Engineer: The site on bacterial citrate lyase acyl carrier protein is a stretch of strands and loops where aliphatic side chains lie among charged ones. How does a nanobody cover the greasy parts without stranding a charge away from water?

The target sequence is: MNIKKQAISGTLLSNDCLVAIEPGDGDIEIQIESIVKDAFGDQIEKAIREKLSEMNIVSCRVKIEDKGALDCTIKARVEVAVNRSYE

The starting nanobody is: QVQLVEYGGGSVQAGGYLRLSCVASGSISSFDILGWYRQAPGKERELVASIFSDGRIDYADSVKGRFTISRDNAKNTVYLQMNSLKPEDTAVYYCAALRVTHGFIRYWGQGTQVTVSS

Predicted structure:
């Protein structure tokens, strides 16, 4: 499964996140901007990588701006972004 | 470098309306997200409305049904129509433009004051 184009999901509202995904160069690169990055940056990255692994994605670039989203919200936004990247 | 300039702020009584404009010095079609934020004294800056390049629009719950964001790419302008204004809408309103293609690059206007008196 390969990401074919850039896609964006989510919002910059409180307790949400904005996820942008685009094609990668053979690996997964994740860029995080979060209001809680110091405390939760590793957990945010883990949630993203877990969802991408579940969806069998092995190559992409992910950018996330997090406004305090729960892990389940982060995973949902990643999934929507991946699905939109095939449209 | 893109510059954003807000117009249309002012004082109005509750129940009134204002229309804000944000004029960009360059093409707004190159941004993924355009938006309006506001900051009241002593509060954090908060997103009010955003419009995505694909046409999606989001509003904060506190303004849904009262505010409308729109854009005109030919004029490089984004608008915020504010109806049924309330004293709690009093804030400095900022235009923002975001590009996510080359990282999260965000440009801000200098802000325009909106004051709603009861």
């Amino acid at each position: 499964m390969n990401i074919k184009k850039q896609a964006i999901s989510g919002t910059l509202l409180s307790n949400d996140c904005l996820v942008a995904i685009e094609p990668g160069d053979g690996d997964i690169e994740i860029q995080i901007e979060s209001i809680v990055k110091d405390a939760f940056g590793d957990q945010i990255e883990k949630a993203i990588r877990e969802k991408l692994s579940e969806m069998n994605i092995v190559s992409c670039r992910v950018k996330i701006e997090d406004k305090g989203a729960l892990d389940c919200t982060i995973k949902a936004r990643v999934e929507v972004a991946v699905n939109r990247s095939y449209e | 470098q893109v510059q954003l300039v807000e117009y249309g702020g002012g004082s109005v009584q509750a129940g009134g309306y204002l229309r804000l404009s944000c004029v960009a010095s360059g093409s707004i079609s190159s941004f993924d997200i355009l938006g309006w934020y506001r900051q009241a004294p002593g509060k954090e800056r908060e997103l009010v409305a955003s419009i995505f390049s694909d046409g999606r629009i989001d509003y904060a719950d506190s303004v849904k049904g009262r505010f409308t964001i729109s854009r005109d790419n030919a004029k490089n302008t984004v608008y915020l129509q504010m109806n049924s204004l309330k004293p709690e809408d009093t804030a400095v309103y900022y235009c923002a433009a975001l590009r996510v293609t080359h990282g999260f690059i965000r440009y801000w206007g200098q802000g325009t004051q909106v004051t709603v008196s009861s």

Analyst: All structures and binding outcomes here are computed, and none is measured. Numbering runs sequentially along each chain, with no antibody scheme. Each design is built on the best so far, the incumbent, and compared with it.

Engineer: What does F52L/L98M/V100T/F104Y do?

Analyst: Predicted affinity falls sharply, and the starting design stays. There, F52 in CDR2 lies against target I8 and L18. In CDR3, L98 grazes target L12 and L18, V100 covers target I8 and A20, and F104 rests on target E33 and K63 through E65. The new hydroxyls may be costly to bury, but the variant cannot be placed reliably, and no single mutation can be blamed.

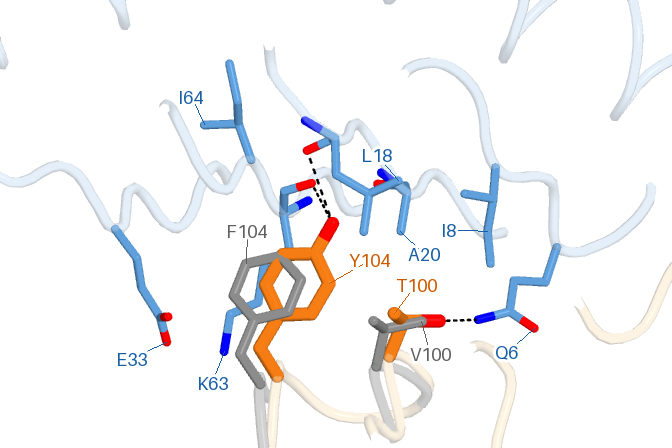
Binder mutations F104Y/V100T, with old side chains in gray, new ones in orange, and target residues including I8, A20 and K63 in blue. The close-ups each come from a single predicted structure, whose polar contacts are dashed; the text follows the consensus of the predictions, so the two can differ.

Engineer: And D32Y/D58S/T101D/F104D?

Analyst: A large predicted loss. In the incumbent, D32 in CDR1 touches target I8, D58 in CDR2 touches target T11, and T101 hydrogen-bonds to target Q6. The variant has no dependable binding mode. One plausible cause is that aspartate at binder 104 removes a ring and brings negative charge toward target E33 and E65.

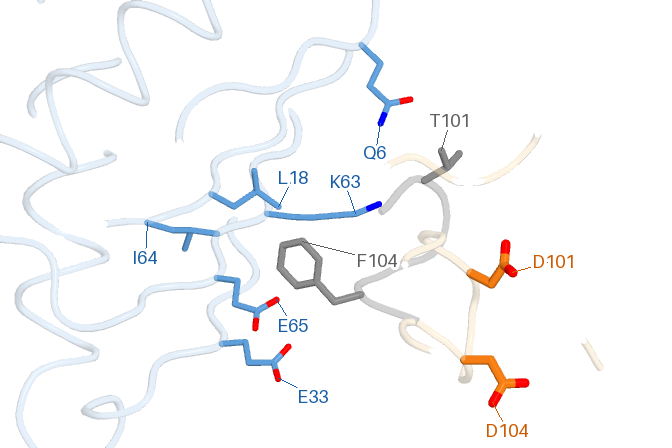
F104D/T101D, overlaid on the earlier design's pose, with target Q6, E33, K63 and E65.

Engineer: How does F52I/R56V/L98I/F104Y fare?

Analyst: It is much less likely to bind, by the model. R56 in CDR2 hydrogen-bonds to the backbone of target I8 and G10, which a valine side chain cannot do, and binder 52 loses its ring. Without a trustworthy pose, these remain only candidate explanations.

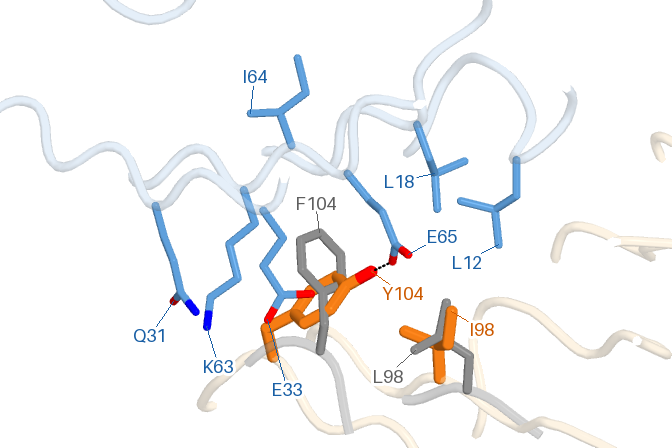
F104Y/L98I with target L12, L18, K63 and E65.

Engineer: What about S30R/V100L/G103L/F104W?

Analyst: The modelled interface improves, and this becomes the incumbent. The pose shifts. Binder G103 only brushes the target, whereas L103 nestles against target A20 through E22 and R61 through K63, with a backbone hydrogen bond to E22. Binder W104 keeps the contact with target K63 through E65 and trades E33 for L18 and A20. L100 stays on target I8 but leaves A20, and its backbone hydrogen bond moves from target K63 to Q6. Position 30 in CDR1 makes no lasting contact either way.

Elsewhere, framework E44 reaches target I35, binder D58 moves from target T11 to L13, and binder D32 and F52 let go of target I8 and L18, respectively. Fuller nonpolar coverage by CDR3 probably drives the gain, though no mutation is isolated.

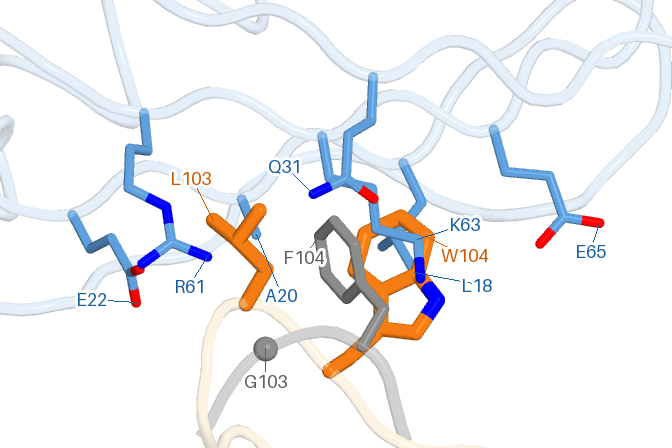
F104W/G103L, with the old binder overlaid on the new pose, beside target L18, A20, E22 and K63.

Engineer: What follows from I33L/L103M?

Analyst: Predicted affinity falls. Binder M103 gives up leucine's contacts and backbone bond, lying against target Q31 instead. In CDR1, L33 only skims target L18, where I33 sits firmly. Some CDR2 contacts return while others elsewhere go. The long, flexible methionine may suit the site less than branched leucine, although I33L could contribute.

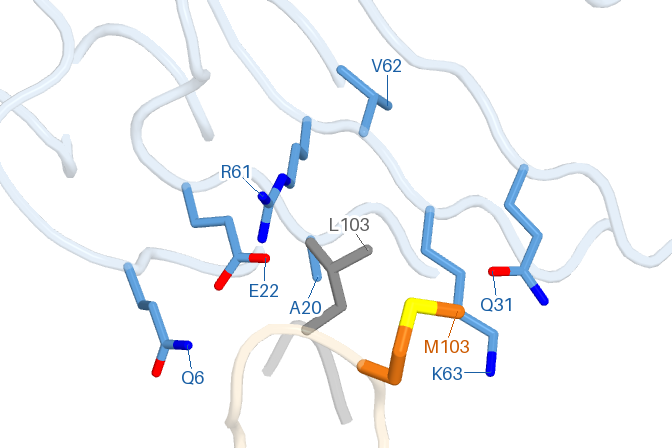
L103M with target A20, E22, Q31 and K63.

Engineer: And F52H/L98F?

Analyst: A predicted gain, and both mutations carry forward. Binder L98 hardly reaches target L18, but F98 lies against both L12 and L18, and framework Y37 also meets target L12. The ring seems to complete a hydrophobic cluster. Binder 52 just grazes target G10 before and after, so the contacts point toward L98F without proving it responsible.

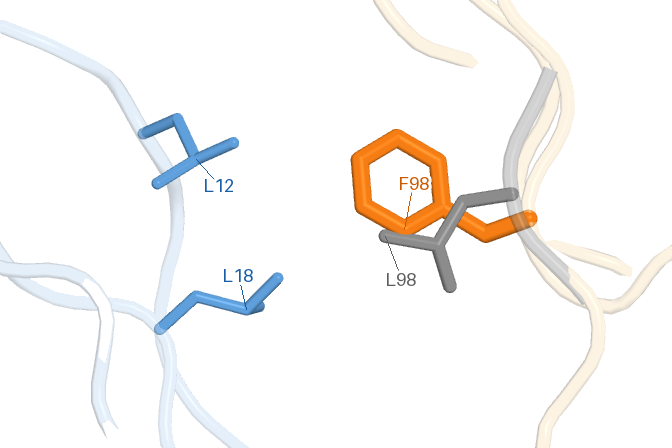
L98F with target L12 and L18.

Engineer: How about F98L/L100V/L103D/W104F?

Analyst: The modelled interface deteriorates. Binder L98 and Y37 lose target L12, and D103 merely brushes target Q31 and K63. F104 lacks tryptophan's contact with target L18 and its backbone bond to K63, although binder H102 now bonds to that lysine. V100 retains the bond to target Q6. Thinner hydrophobic packing is the likely cause.

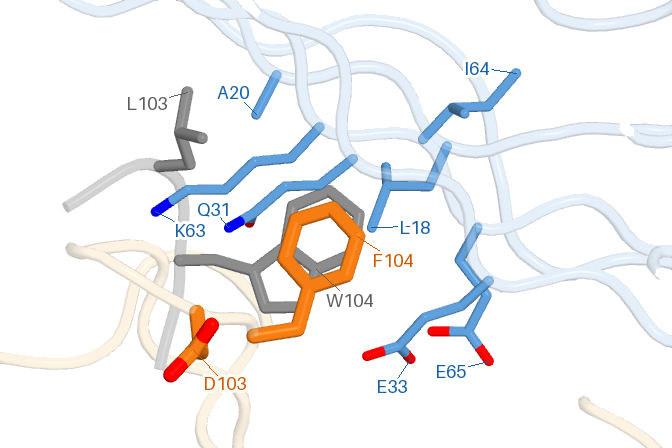
W104F/L103D with target L18, A20, Q31 and K63.

Engineer: What does R56G/W104F give?

Analyst: Predicted affinity falls steeply. In the incumbent, R56 sits near the like-charged target R84, while W104 spans target L18, A20 and K63 through E65. Removing a repulsion should do little harm, so I suspect the smaller ring. Still, no reliable pose emerges, and the previous design carries W104F with a milder loss, so context seems to matter.

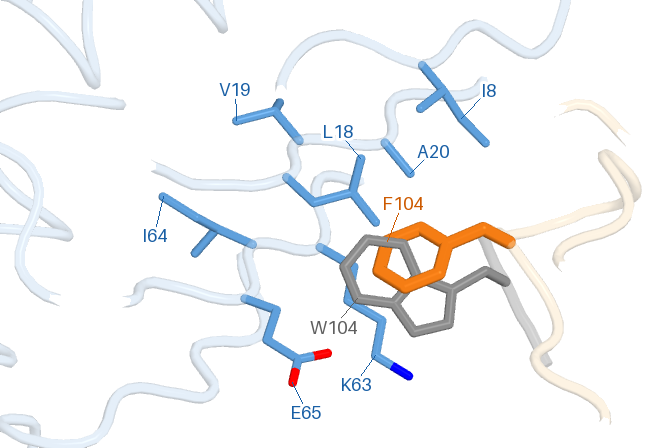
W104F with target L18, V19, A20 and K63.

Engineer: And R106Y?

Analyst: By the model, it is far less likely to bind. R106 in CDR3 forms salt bridges with target E33 and E65. Neutral tyrosine cannot replace them, and the variant finds no convincing placement. As the only mutation, it accounts for the loss, probably by leaving that acidic patch without a partner.

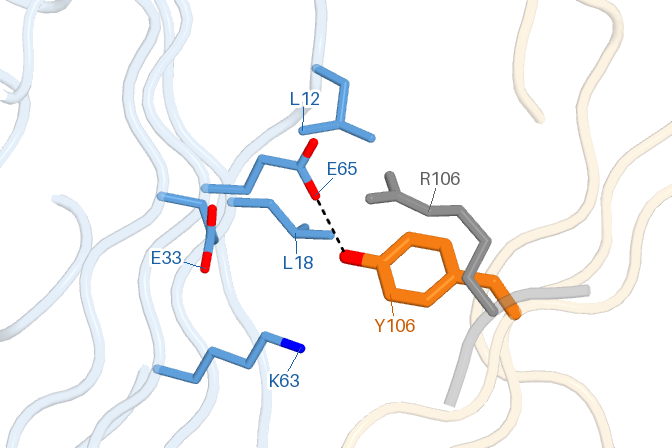
R106Y with target E33, K63 and E65.

Engineer: What happens with H52L/W104V?

Analyst: The predicted loss is large. Binder H52 has only a glancing contact with target G10, whereas W104 covers a broad surface that valine is too small to span. That suggests lost packing, but the variant's pose is uncertain and H52L cannot be cleared.

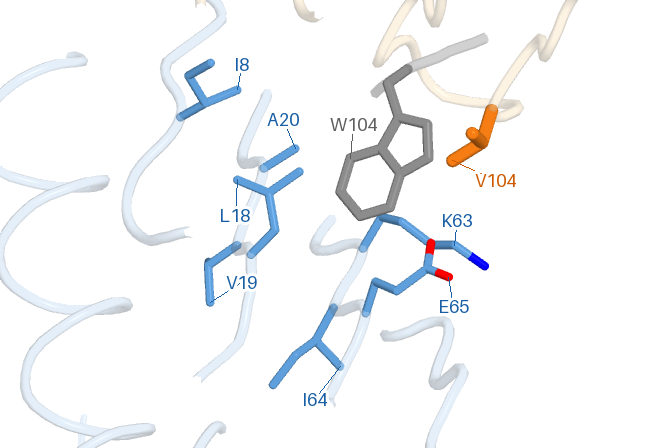
W104V with target L18, A20, K63 and E65.

Engineer: How does D32I fare?

Analyst: Predicted affinity rises sharply, making this the incumbent. Binder D32 has no stable contact in the current pose, while I32 settles against target I8. Binder W104 also picks up target V19. An aliphatic side chain presumably buries the target's isoleucine without the cost of stripping water from a carboxylate.

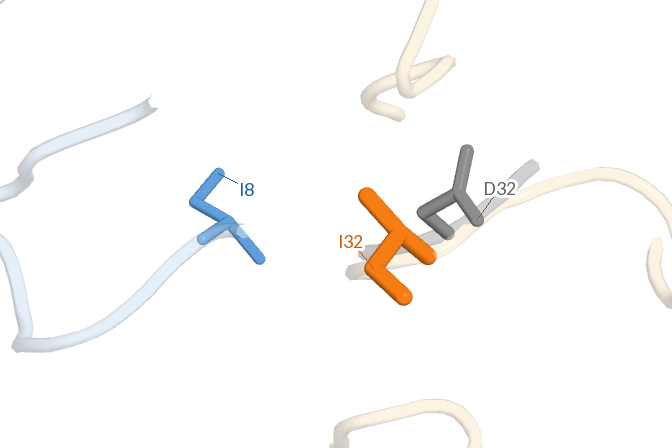
D32I with target I8.

Engineer: What about Y59I/L100H/H102K/L103H?

Analyst: The modelled interface deteriorates badly. Binder Y59 and H102 are peripheral, but L100 lies along target Q6 through I8, and L103 bridges the strands around target A20 and V62. Polar histidines probably replace those leucines poorly, though there is no credible pose to confirm it.

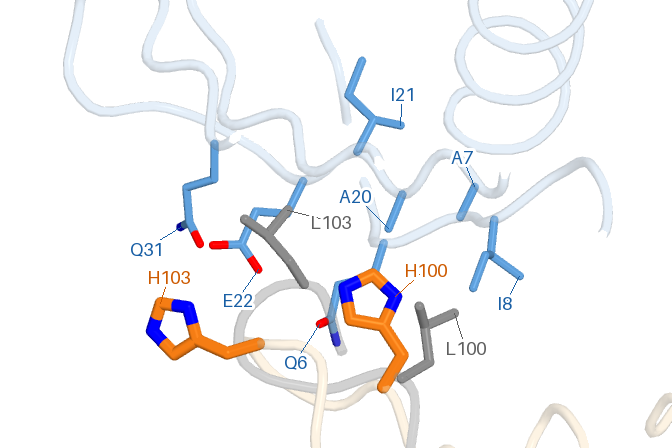
L103H/L100H, overlaid on the earlier design's pose, with target Q6, I8, A20 and E22.

Engineer: And R56G alone?

Analyst: Predicted affinity is essentially unchanged, so the incumbent keeps R56. Glycine removes the positive charge near target R84 and makes no persistent contact. This side chain looks dispensable, which strengthens the case against W104F in the earlier pair, although that design lacks I32.

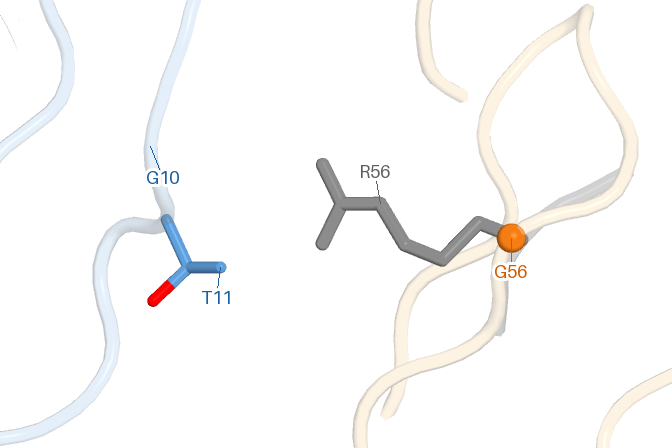
R56G with target G10 and T11.

Engineer: What does Y59N/F98V do?

Analyst: It brings a predicted loss. Position 59 in CDR2 skims target L13 with either side chain, but V98 loses the ring's hold on target L12 and L18. Valine appears too short, consistent with leucine's marginal contact at the same position.

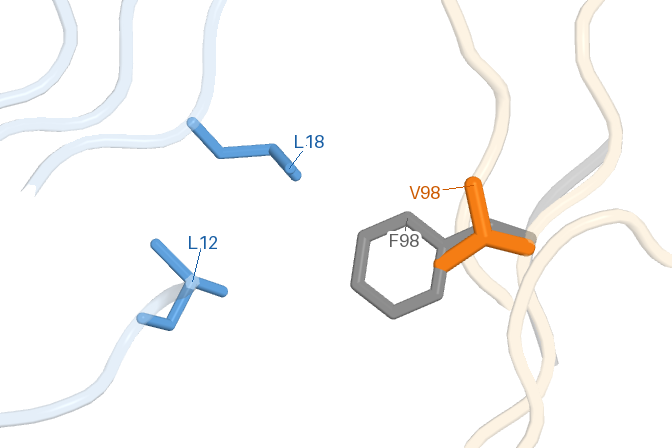
F98V with target L12 and L18.

Engineer: How about I32E/D58E/L103F/R106K?

Analyst: Predicted affinity drops a long way, and the contacts explain it only partly. Binder E32 still touches target I8, E58 touches target T11, F103 keeps most of leucine's neighbors, and K106 preserves the salt bridge to target E65. However, the backbone bonds from binder 103 to target E22 and from binder 100 to target Q6 disappear. The bulkier ring may displace the loop, and a carboxylate against target I8 may add a penalty.

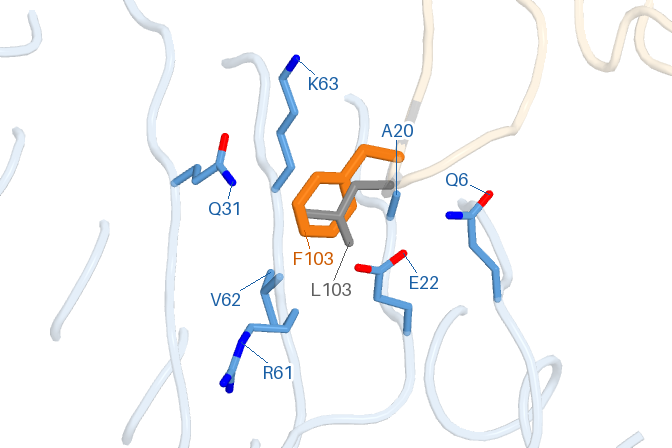
L103F with target A20, E22, Q31 and K63.

Engineer: And I32N/L100V/L103D/W104F?

Analyst: This design is much less likely to bind, by the model, and the incumbent stands. Polar groups replace the aliphatic side chains facing target I8 and A20, while binder 100 and 104 shrink. Lost hydrophobic coverage is a reasonable inference, but the variant has no well-defined pose.

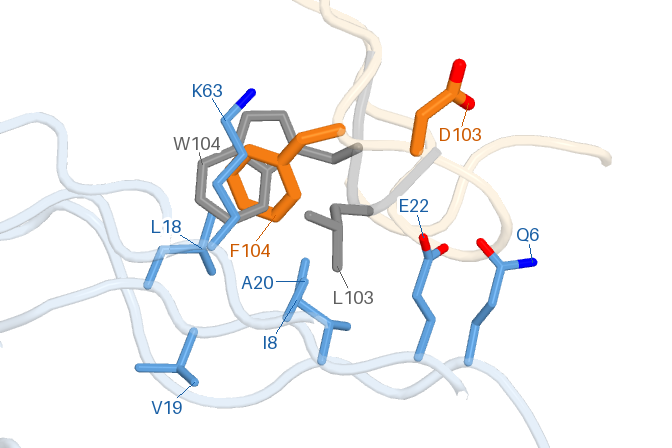
W104F/L103D, overlaid on the earlier design's pose, with target L18, A20, E22 and K63.

Engineer: Which design comes out best overall?

Analyst: The one carrying S30R/D32I/F52H/L98F/V100L/G103L/F104W, a large predicted gain over the start, with a confidently modelled interface.

Its sequence is: QVQLVEYGGGSVQAGGYLRLSCVASGSISRFIILGWYRQAPGKERELVASIHSDGRIDYADSVKGRFTISRDNAKNTVYLQMNSLKPEDTAVYYCAAFRLTHLWIRYWGQGTQVTVSS

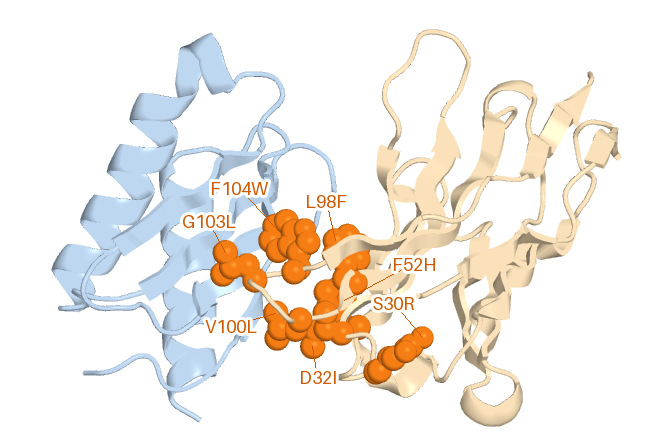
The whole final complex, with the target pale blue, the binder pale orange, and side chains that differ from the start as orange spheres.

Engineer: So what does this target want from a binder?

Analyst: The predictions favor a hydrophobic CDR3 anchored by backbone hydrogen bonds to target Q6, E22 and K63. That means leucines at binder 100 and 103, a broad tryptophan at 104, and phenylalanine at 98 to reach target L12 and L18, supported by framework Y37 and L47. Single mutations give the clearest evidence for two further features: isoleucine at binder 32 against target I8, and arginine at binder 106 facing target E65. Binder 30, 52, 56 and 59 make little direct contact in this pose, though only 56 is shown to tolerate a change on its own.

The predictions disfavor losing the positive charge at binder 106. From combined mutations, and so less certainly, they also disfavor polar side chains at 32, 100 and 103, smaller ones at 98 and 104, and methionine or phenylalanine at 103, where shape seems to matter along with hydrophobicity.